# Side chains at the interface of a minibinder and NusB

## The starting design

The starting design is a helical minibinder of 74 residues, and it has no reliably predicted placement on its target, the bacterial transcription antitermination protein NusB.

Target sequence: MSNNRSKARAAALQGLYQWQLTGQDVDTIDVGFIFQGTRGIDQAYFQELLQGVPQQQQALDECLGPFLDRPINEVDPVECTILRIGAFELLFRSDIPYRVVLNEAIELAKRFGAEHGHRYVNGILDKVARKVRAIEFQAQASRRRLQTQR

Starting design: MRERIRRIRLVLARLYSLRDEIDEEELREYFAELGLPPEGEEILRIIRSRGKRFRDLTLSEEFEVLREYERRVR

Predicted structure:
């Protein structure tokens, strides 16, 4: 089941990359090429990302902006798209643990991005997670300290 | 022209999902069928100049090819 969501994220990345590059409405993006040869995609989650990221773009960019070293429209579009997916999950999918969000974003960056892009993505999303998932971060740190003491 | 560049961006983004199944001749034919034969030849030249094949590109590398193409046609 988690692999089905990982495939949905990868498919959404490709659709959102097209959206970002062309400026066309997301409803006009031909996603048929993305699905060829792919099985087990969580279709509902794919659609949630593909529709939700453009719908929430302003909120996502405002969330990311304080942690970027340049305007978001000057970020590599593959990394930009991955950052927006990650920010969407951190802000709007609190049922997904922040470690899963970060790990999935790193895997997308390794698969689709430039060399070393995964470090950039991880650094930005870690800062976002610390801000918007503060309670979850604190609970995780406390569990590690208890385990280390034993 | 901006519209021509938009169409090239869309073509390459759509074909990324199929890149393992598309060789250089098929990519050339796809551009030709869309009315973009010289653009396809220039894209292939840029990919070759990077020591790569279309199937070997990551999505970021494909974007770099697009950026180089846009610089050449300005």
């Amino acid at each position: 089941m988690s692999n089905n969501r990982s495939k949905a994220r990868a498919a959404a990345l490709q659709g959102l990359y097209q959206w970002q590059l062309t400026g066309q409405d997301v409803d006009t993006i031909d996603v048929g090429f993305i699905f060829q040869g792919t099985r087990g995609i969580d279709q509902a989650y794919f659609q949630e990302l593909l529709q939700g990221v453009p719908q929430q773009q302003q909120a996502l960019d405002e969330c990311l902006g304080p942690f970027l070293d340049r305007p978001i429209n000057e970020v590599d579009p593959v990394e930009c798209t991955i950052l927006r997916i990650g920010a969407f999950e951190l802000l709007f999918r609190s049922d997904i643990p922040y470690r899963v969000v970060l790990n999935e974003a790193i895997e997308l960056a390794k698969r689709f991005g430039a060399e070393h892009g995964h470090r950039y993505v991880n650094g930005i999303l870690d800062k976002v997670a610390r801000k918007v998932r503060a309670i979850e971060f604190q609970a995780q740190a406390s569990r590690r300290r208890l385990q280390t003491q034993r | 022209m901006r519209e021509r560049i938009r169409r090239i961006r869309l073509v390459l983004a759509r074909l990324y999902s199929l890149r393992d199944e598309i060789d250089e001749e098929e990519l050339r034919e796809y551009f030709a069928e869309l009315g973009l034969p010289p653009e396809g030849e220039e894209i292939l030249r840029i990919i070759r100049s990077r020591g790569k094949r279309f199937r070997d590109l990551t999505l970021s590398e494909e974007f770099e090819v697009l950026r180089e193409y846009e610089r050449r046609v300005r």

Every structure and effect described here comes from computational prediction, not from measurement. Each design is compared with the reference, the best design up to that point, and all substitutions are in the binder.

## Helix 4 and the end of helix 1

Design 1 changes Leu66 to Ile, and predicted binding is essentially unchanged. The new side chain, in helix 4, only grazes target Tyr17 and Leu21, and the starting design offers no dependable contacts for comparison. The reference keeps Leu66.

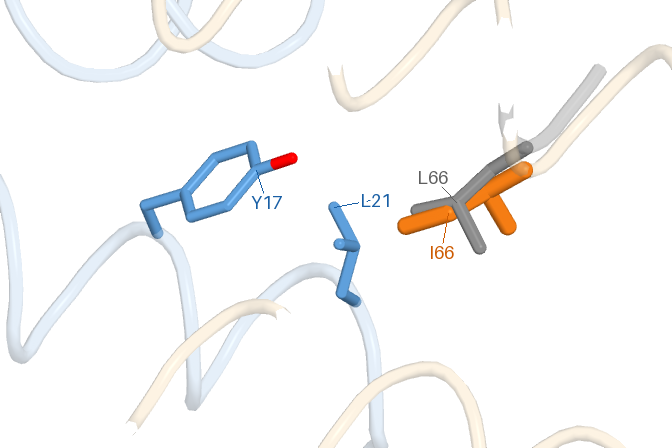
Leu66 to Ile beside target Tyr17 and Leu21, with the old side chain in gray, the new one in orange and target residues in blue. Only one of the repeated predictions is pictured each time, with dashes for its possible hydrogen bonds; some don't hold up in repeat predictions, and the text doesn't count them.

Design 2 combines Arg14 to Gln, Ser17 to Pro and Glu62 to Asn, and is predicted to improve binding greatly. The binder now has a defined position. Its Gln14, in helix 1, rests on target Phe33, while Pro17, in the following loop, lies against target Gln14 and Ile34. In helix 4, Asn62 forms a hydrogen bond with target Tyr17. Proline may stiffen the loop, and the neutral amides may suit these uncharged partners, but the gain belongs to the three substitutions together. All are carried into the new reference.

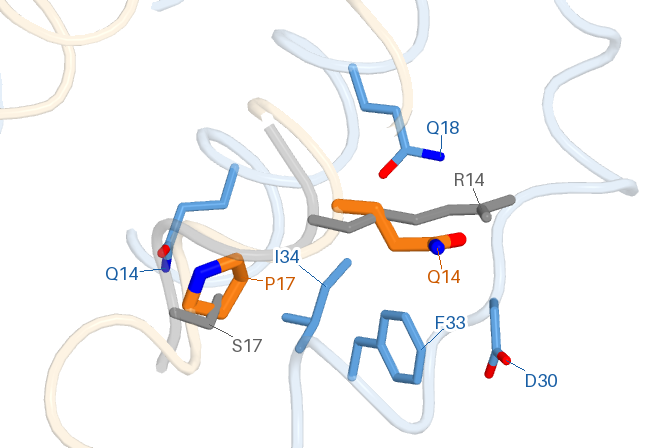
Ser17 to Pro and Arg14 to Gln, with target Gln14, Gln18, Asp30, Phe33 and Ile34.

## Along helix 1

Design 3, Arg9 to Asn, is predicted to impair binding severely. In the reference, Arg9 lies against target Leu21 and donates a hydrogen bond to its backbone. Asparagine can also donate hydrogen bonds but is probably too short to make this one, and the binder's placement becomes uncertain. Arg9 stays.

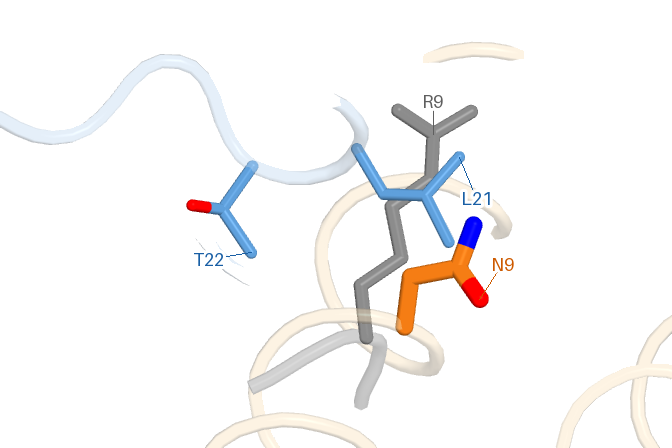
Arg9 to Asn near target Leu21 and Thr22.

Design 4 brings together Leu10 to Phe, Leu15 to Glu and Tyr16 to Lys. Predicted binding falls sharply, and the binder no longer settles in one position. In the reference, Leu10 contacts target Gln18 and Thr22, Leu15 brushes target Phe33, and Tyr16 meets target Gln14 and Phe112. Placing charges beside two aromatic rings could be costly, as could extra bulk at position 10, but these effects cannot be separated. None of the three is kept.

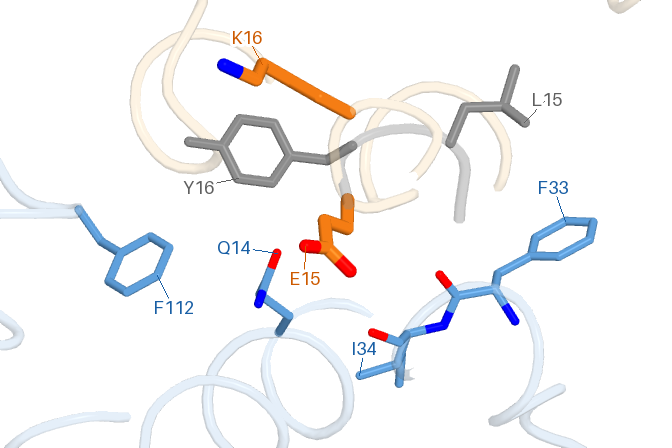
Leu15 to Glu and Tyr16 to Lys, overlaid on the reference pose with target Gln14, Phe33, Ile34 and Phe112.

In design 5, Ala13 to Val is predicted to impair binding heavily. The methyl group of Ala13 fits against target Tyr17 and Gln18, whereas the valine variant has no dependable pose. A branched side chain probably needs more room than this spot allows, and valine is also less favorable in a helix. The reference keeps alanine.

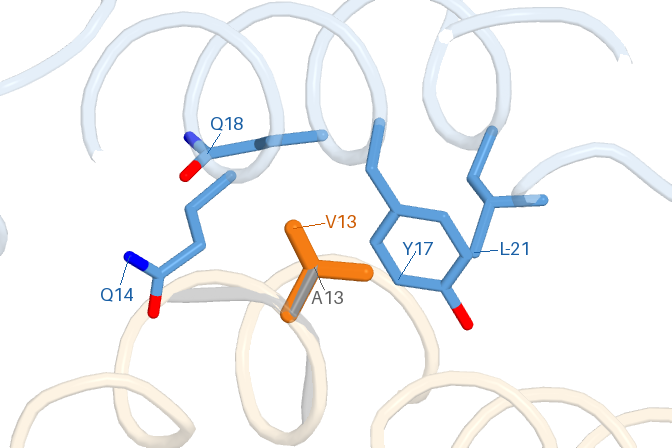
Ala13 to Val, overlaid on the reference pose with target Gln14, Tyr17, Gln18 and Leu21.

Design 6 changes binder Gln14 to Asn, with a large predicted loss of binding. Glutamine lies on target Phe33, and with asparagine the complex is no longer well defined. The amide group is the same in both, so the loss may come from shorter reach or from asparagine's weaker preference for a helix. Gln14 remains.

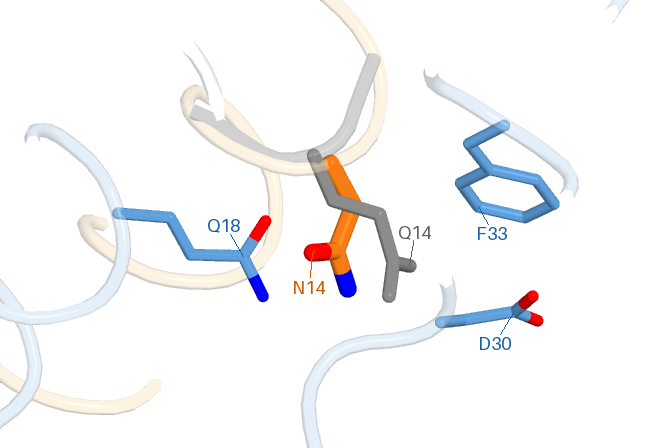
Binder Gln14 to Asn, overlaid on the reference pose with target Gln18, Asp30 and Phe33.

## Helix 4 near target Phe112

Design 7 makes three substitutions, Leu10 to Gln, Arg50 to Pro and Ser60 to Glu, which together are predicted to impair binding greatly. In the reference, Ser60 sits against target Gly113 and Ala114, with a backbone-to-backbone hydrogen bond to target Phe112 and another bond to the backbone of Ala114. Glutamate may not fit so close to the target's main chain. Arg50 has no consistent target contact, but proline could disrupt helix 3, and Gln10 replaces the nonpolar side chain facing target Gln18 and Thr22. Any of these could explain why the pose is lost, and the reference stands.

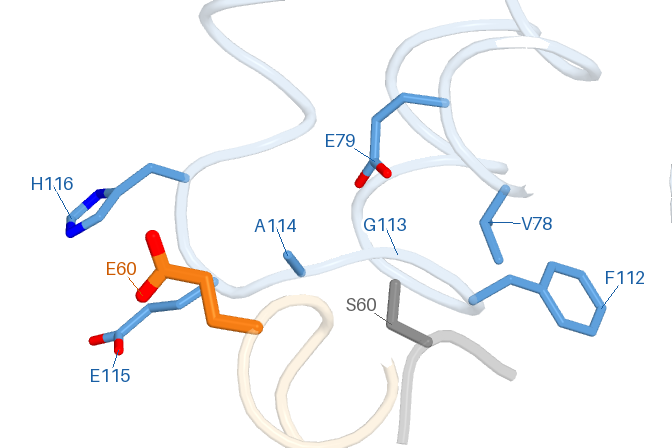
Ser60 to Glu, overlaid on the reference pose with target residues including Val78, Glu79, Phe112, Gly113 and Ala114.

With design 8, Leu59 to Ala, predicted binding drops steeply. Leu59 reaches from helix 4 into a hydrophobic cluster formed by target Tyr17, Val78 and Phe112, and the alanine variant cannot be placed reliably. A methyl group would leave much of that space empty, which suggests that leucine acts as an anchor. It is retained.

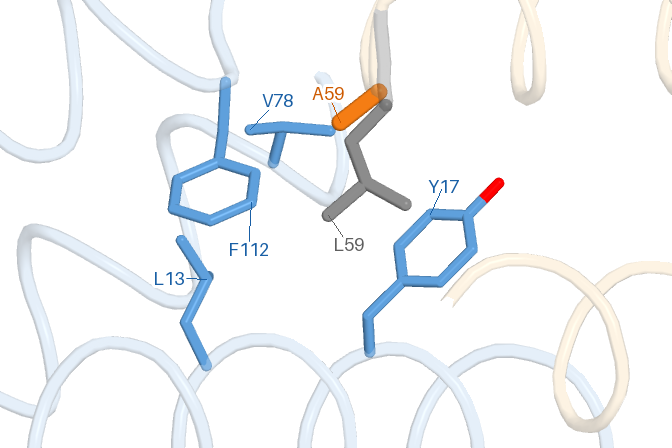
Leu59 to Ala, overlaid on the reference pose with target Leu13, Tyr17, Val78 and Phe112.

## Around target Tyr17 and Leu21

Design 9, Ala13 to Gly, is predicted to impair binding by a wide margin. Glycine removes the methyl that meets target Tyr17 and Gln18, and the binder's position becomes uncertain. It may also loosen helix 1. Taken with the valine result, this suggests a need for a small side chain that supports a helix, and Ala13 stays.

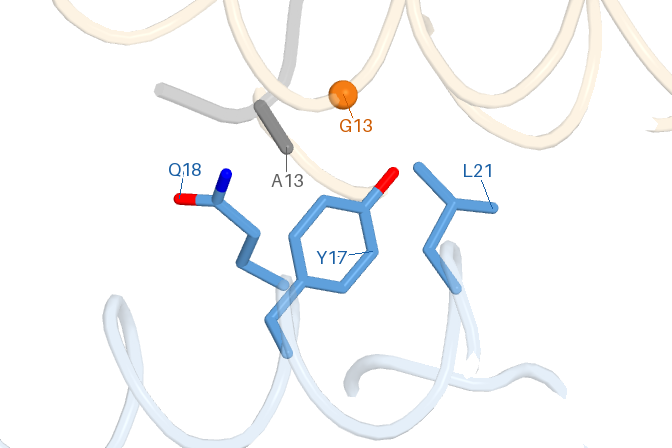
Ala13 to Gly beside target Tyr17, Gln18 and Leu21.

Design 10 changes Arg9 to Leu and is predicted to impair binding severely. Leucine could in principle offer a nonpolar surface to target Leu21, but its side chain cannot make arginine's hydrogen bond to that residue's backbone. No clear pose emerges. Since neither asparagine nor leucine replaces it, arginine seems to matter for its combination of length and a donor at the tip. It is kept.

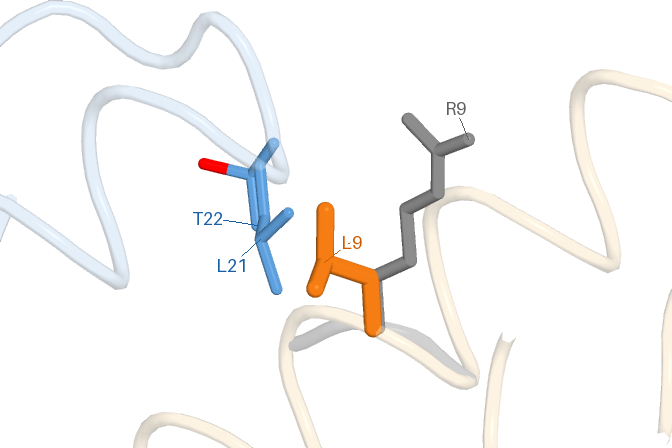
Arg9 to Leu, overlaid on the reference pose with target Leu21 and Thr22.

In design 11, Phe63 to Tyr is predicted to improve binding. Both rings lie against target Tyr17, Leu21 and Pro77, and both residues have a backbone hydrogen bond to that tyrosine. Elsewhere, binder Pro17 gains contact with target Phe33. The added hydroxyl has no evident partner, so the local contacts do not explain the gain. This design becomes the reference.

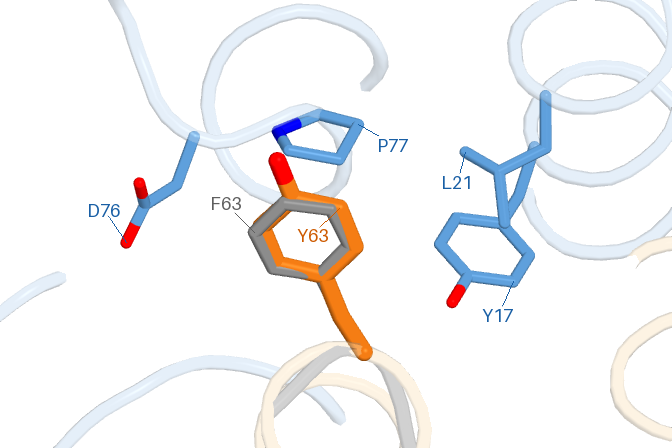
Phe63 to Tyr, with target Tyr17, Leu21, Asp76 and Pro77.

## Helix 1 and the loop beside target Phe33

Design 12, Tyr16 to Phe, is predicted to impair binding. The ring still meets target Gln14 and Phe112, so no lost contact accounts for the decline. The hydroxyl may suit a partly polar environment, though that is only an inference. The reference keeps Tyr16.

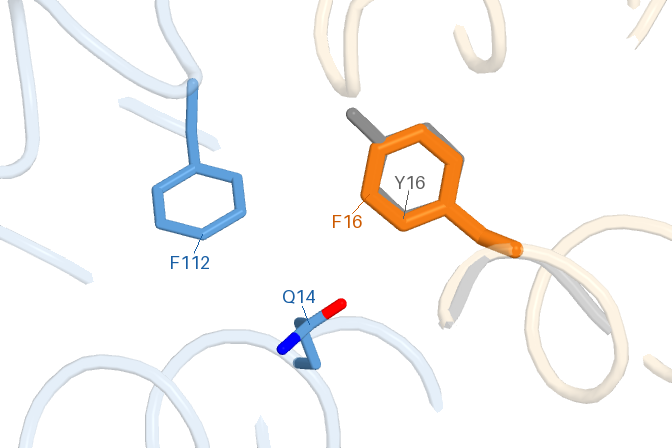
Tyr16 to Phe beside target Gln14 and Phe112.

Design 13 combines Leu10 to Gln, Gln14 to Lys and Leu66 to Arg. The predicted result is much weaker binding, without a settled pose. In the reference, Leu10 meets target Gln18 and Thr22, Gln14 meets target Phe33, and Leu66 meets target Leu21. Each substitution makes a contact surface more polar or charged, which may be unfavorable where it would be buried. No single one can be blamed, and all are set aside.

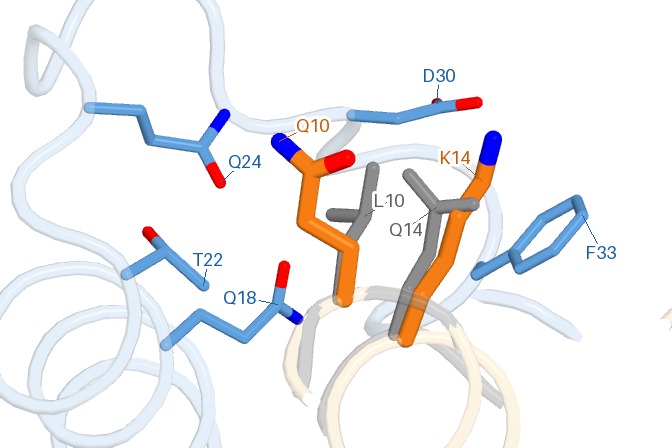
Binder Gln14 to Lys and Leu10 to Gln, with target Gln18, Thr22, Gln24, Asp30 and Phe33.

Design 14 carries Leu10 to Arg, Pro17 to Val and Leu18 to Asp, and is predicted to impair binding greatly. The reference loop covers a largely nonpolar patch, with Pro17 on target Gln14, Phe33 and Ile34, and Leu18 on target Phe33 and Gln36. Valine would free the loop's backbone, aspartate would put a negative charge by target Phe33, and arginine would put a positive one by target Gln18 and Thr22. Which of these unsettles the complex is unresolved. The reference is unchanged.

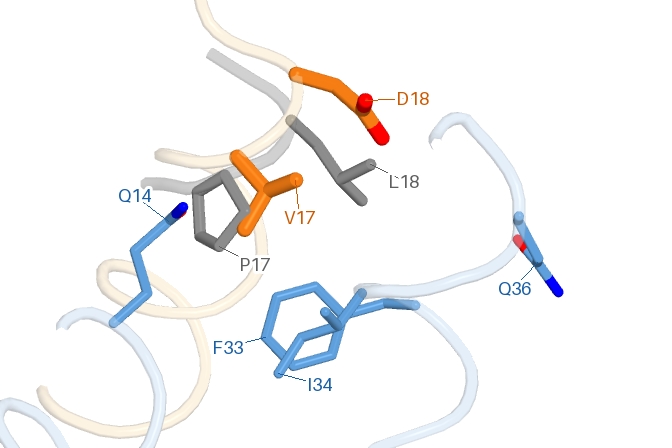
Pro17 to Val and Leu18 to Asp, with target Gln14, Phe33, Ile34 and Gln36.

For design 15, with Leu10 to Tyr, Gln14 to Trp and Asn62 to Ile, predicted binding is far weaker. The binder again lacks a reliable placement. Two large rings may crowd helix 1 where it faces target Gln18, Thr22 and Phe33, while isoleucine's side chain cannot replace the hydrogen bond from Asn62 to target Tyr17. The effects are entangled, and none of the substitutions goes forward.

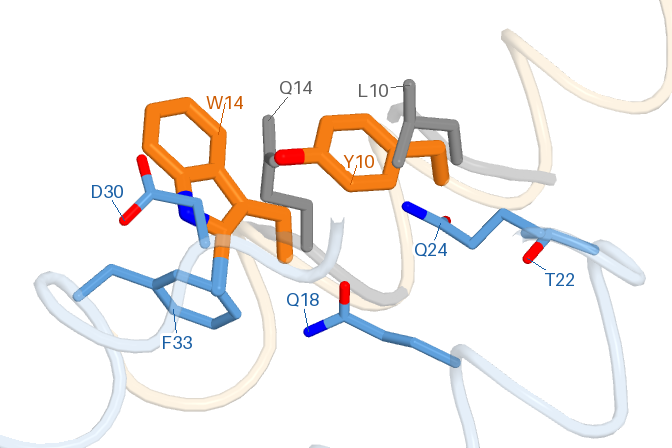
Leu10 to Tyr and binder Gln14 to Trp, with target Gln18, Thr22, Gln24, Asp30 and Phe33.

Design 16 changes Leu15 to Val, which is predicted to impair binding strongly. Leu15 now rests on target Phe33 in the reference, but the shorter valine makes no consistent target contact. Farther away, binder Arg6 loses its contact with target Thr22, and binder Tyr63 loses its backbone hydrogen bond to target Tyr17. These distant losses suggest that Leu15 helps seat the whole binder, and it stays.

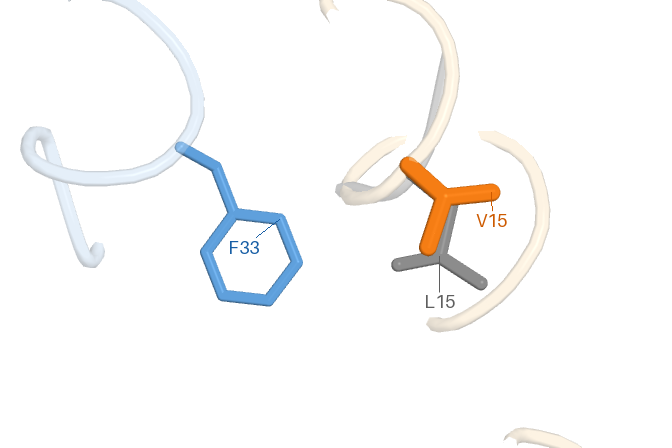
Leu15 to Val beside target Phe33.

Design 17, Leu18 to Ile, is predicted to improve binding. Isoleucine contacts the same target residues as leucine, Phe33 and Gln36. In addition, binder Glu21 gains a hydrogen bond to target Gln36, and binder Leu59 reaches target Leu13. Branching closer to the backbone may adjust the loop and the binder's seating while preserving the hydrophobic contact. Ile18 is carried forward.

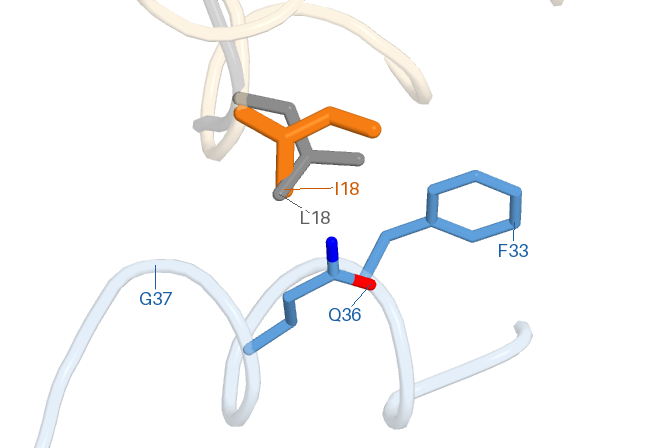
Leu18 to Ile, with target Phe33, Gln36 and Gly37.

## The final complex

Design 17 is the best overall, with a confidently modelled interface and far better predicted binding than the starting design. It carries Arg14 to Gln, Ser17 to Pro, Leu18 to Ile, Glu62 to Asn and Phe63 to Tyr.

Final design: MRERIRRIRLVLAQLYPIRDEIDEEELREYFAELGLPPEGEEILRIIRSRGKRFRDLTLSENYEVLREYERRVR

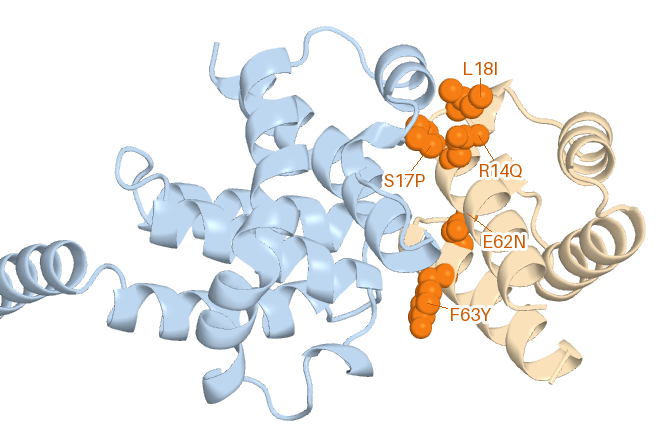
The whole final complex, with the target in pale blue, the binder in pale orange and the side chains that differ from the start as orange spheres.

## What NusB wants from a binder

Around target Tyr17 and Leu21, the predictions favor a close fit from two binder helices. Helix 1 supplies a small alanine at position 13 and a long hydrogen-bond donor, arginine, at position 9. Helix 4 supplies tyrosine at 63 and a hydrophobic anchor, Leu59, which lies among target Leu13, Tyr17, Val78 and Phe112.

At target Phe33, they favor glutamine at binder position 14, leucine at 15 and isoleucine at 18. Beside target Gln14 and Phe112, binder position 16 does better with tyrosine than with phenylalanine.

Binder Leu10, Pro17, Ser60 and Asn62 also carry contacts and are reasonable to keep, but they were changed only in combinations, so their individual importance is uncertain. Binder Arg6 and Glu21 add modelled hydrogen bonds to the backbone of target Thr22 and to target Gln36, and neither was varied.

The predictions argue against shortening the side chains at binder positions 9, 14, 15 and 59, and against either enlarging or removing the methyl at 13. Less directly, they also disfavor adding charges or large rings to the contact face of helix 1.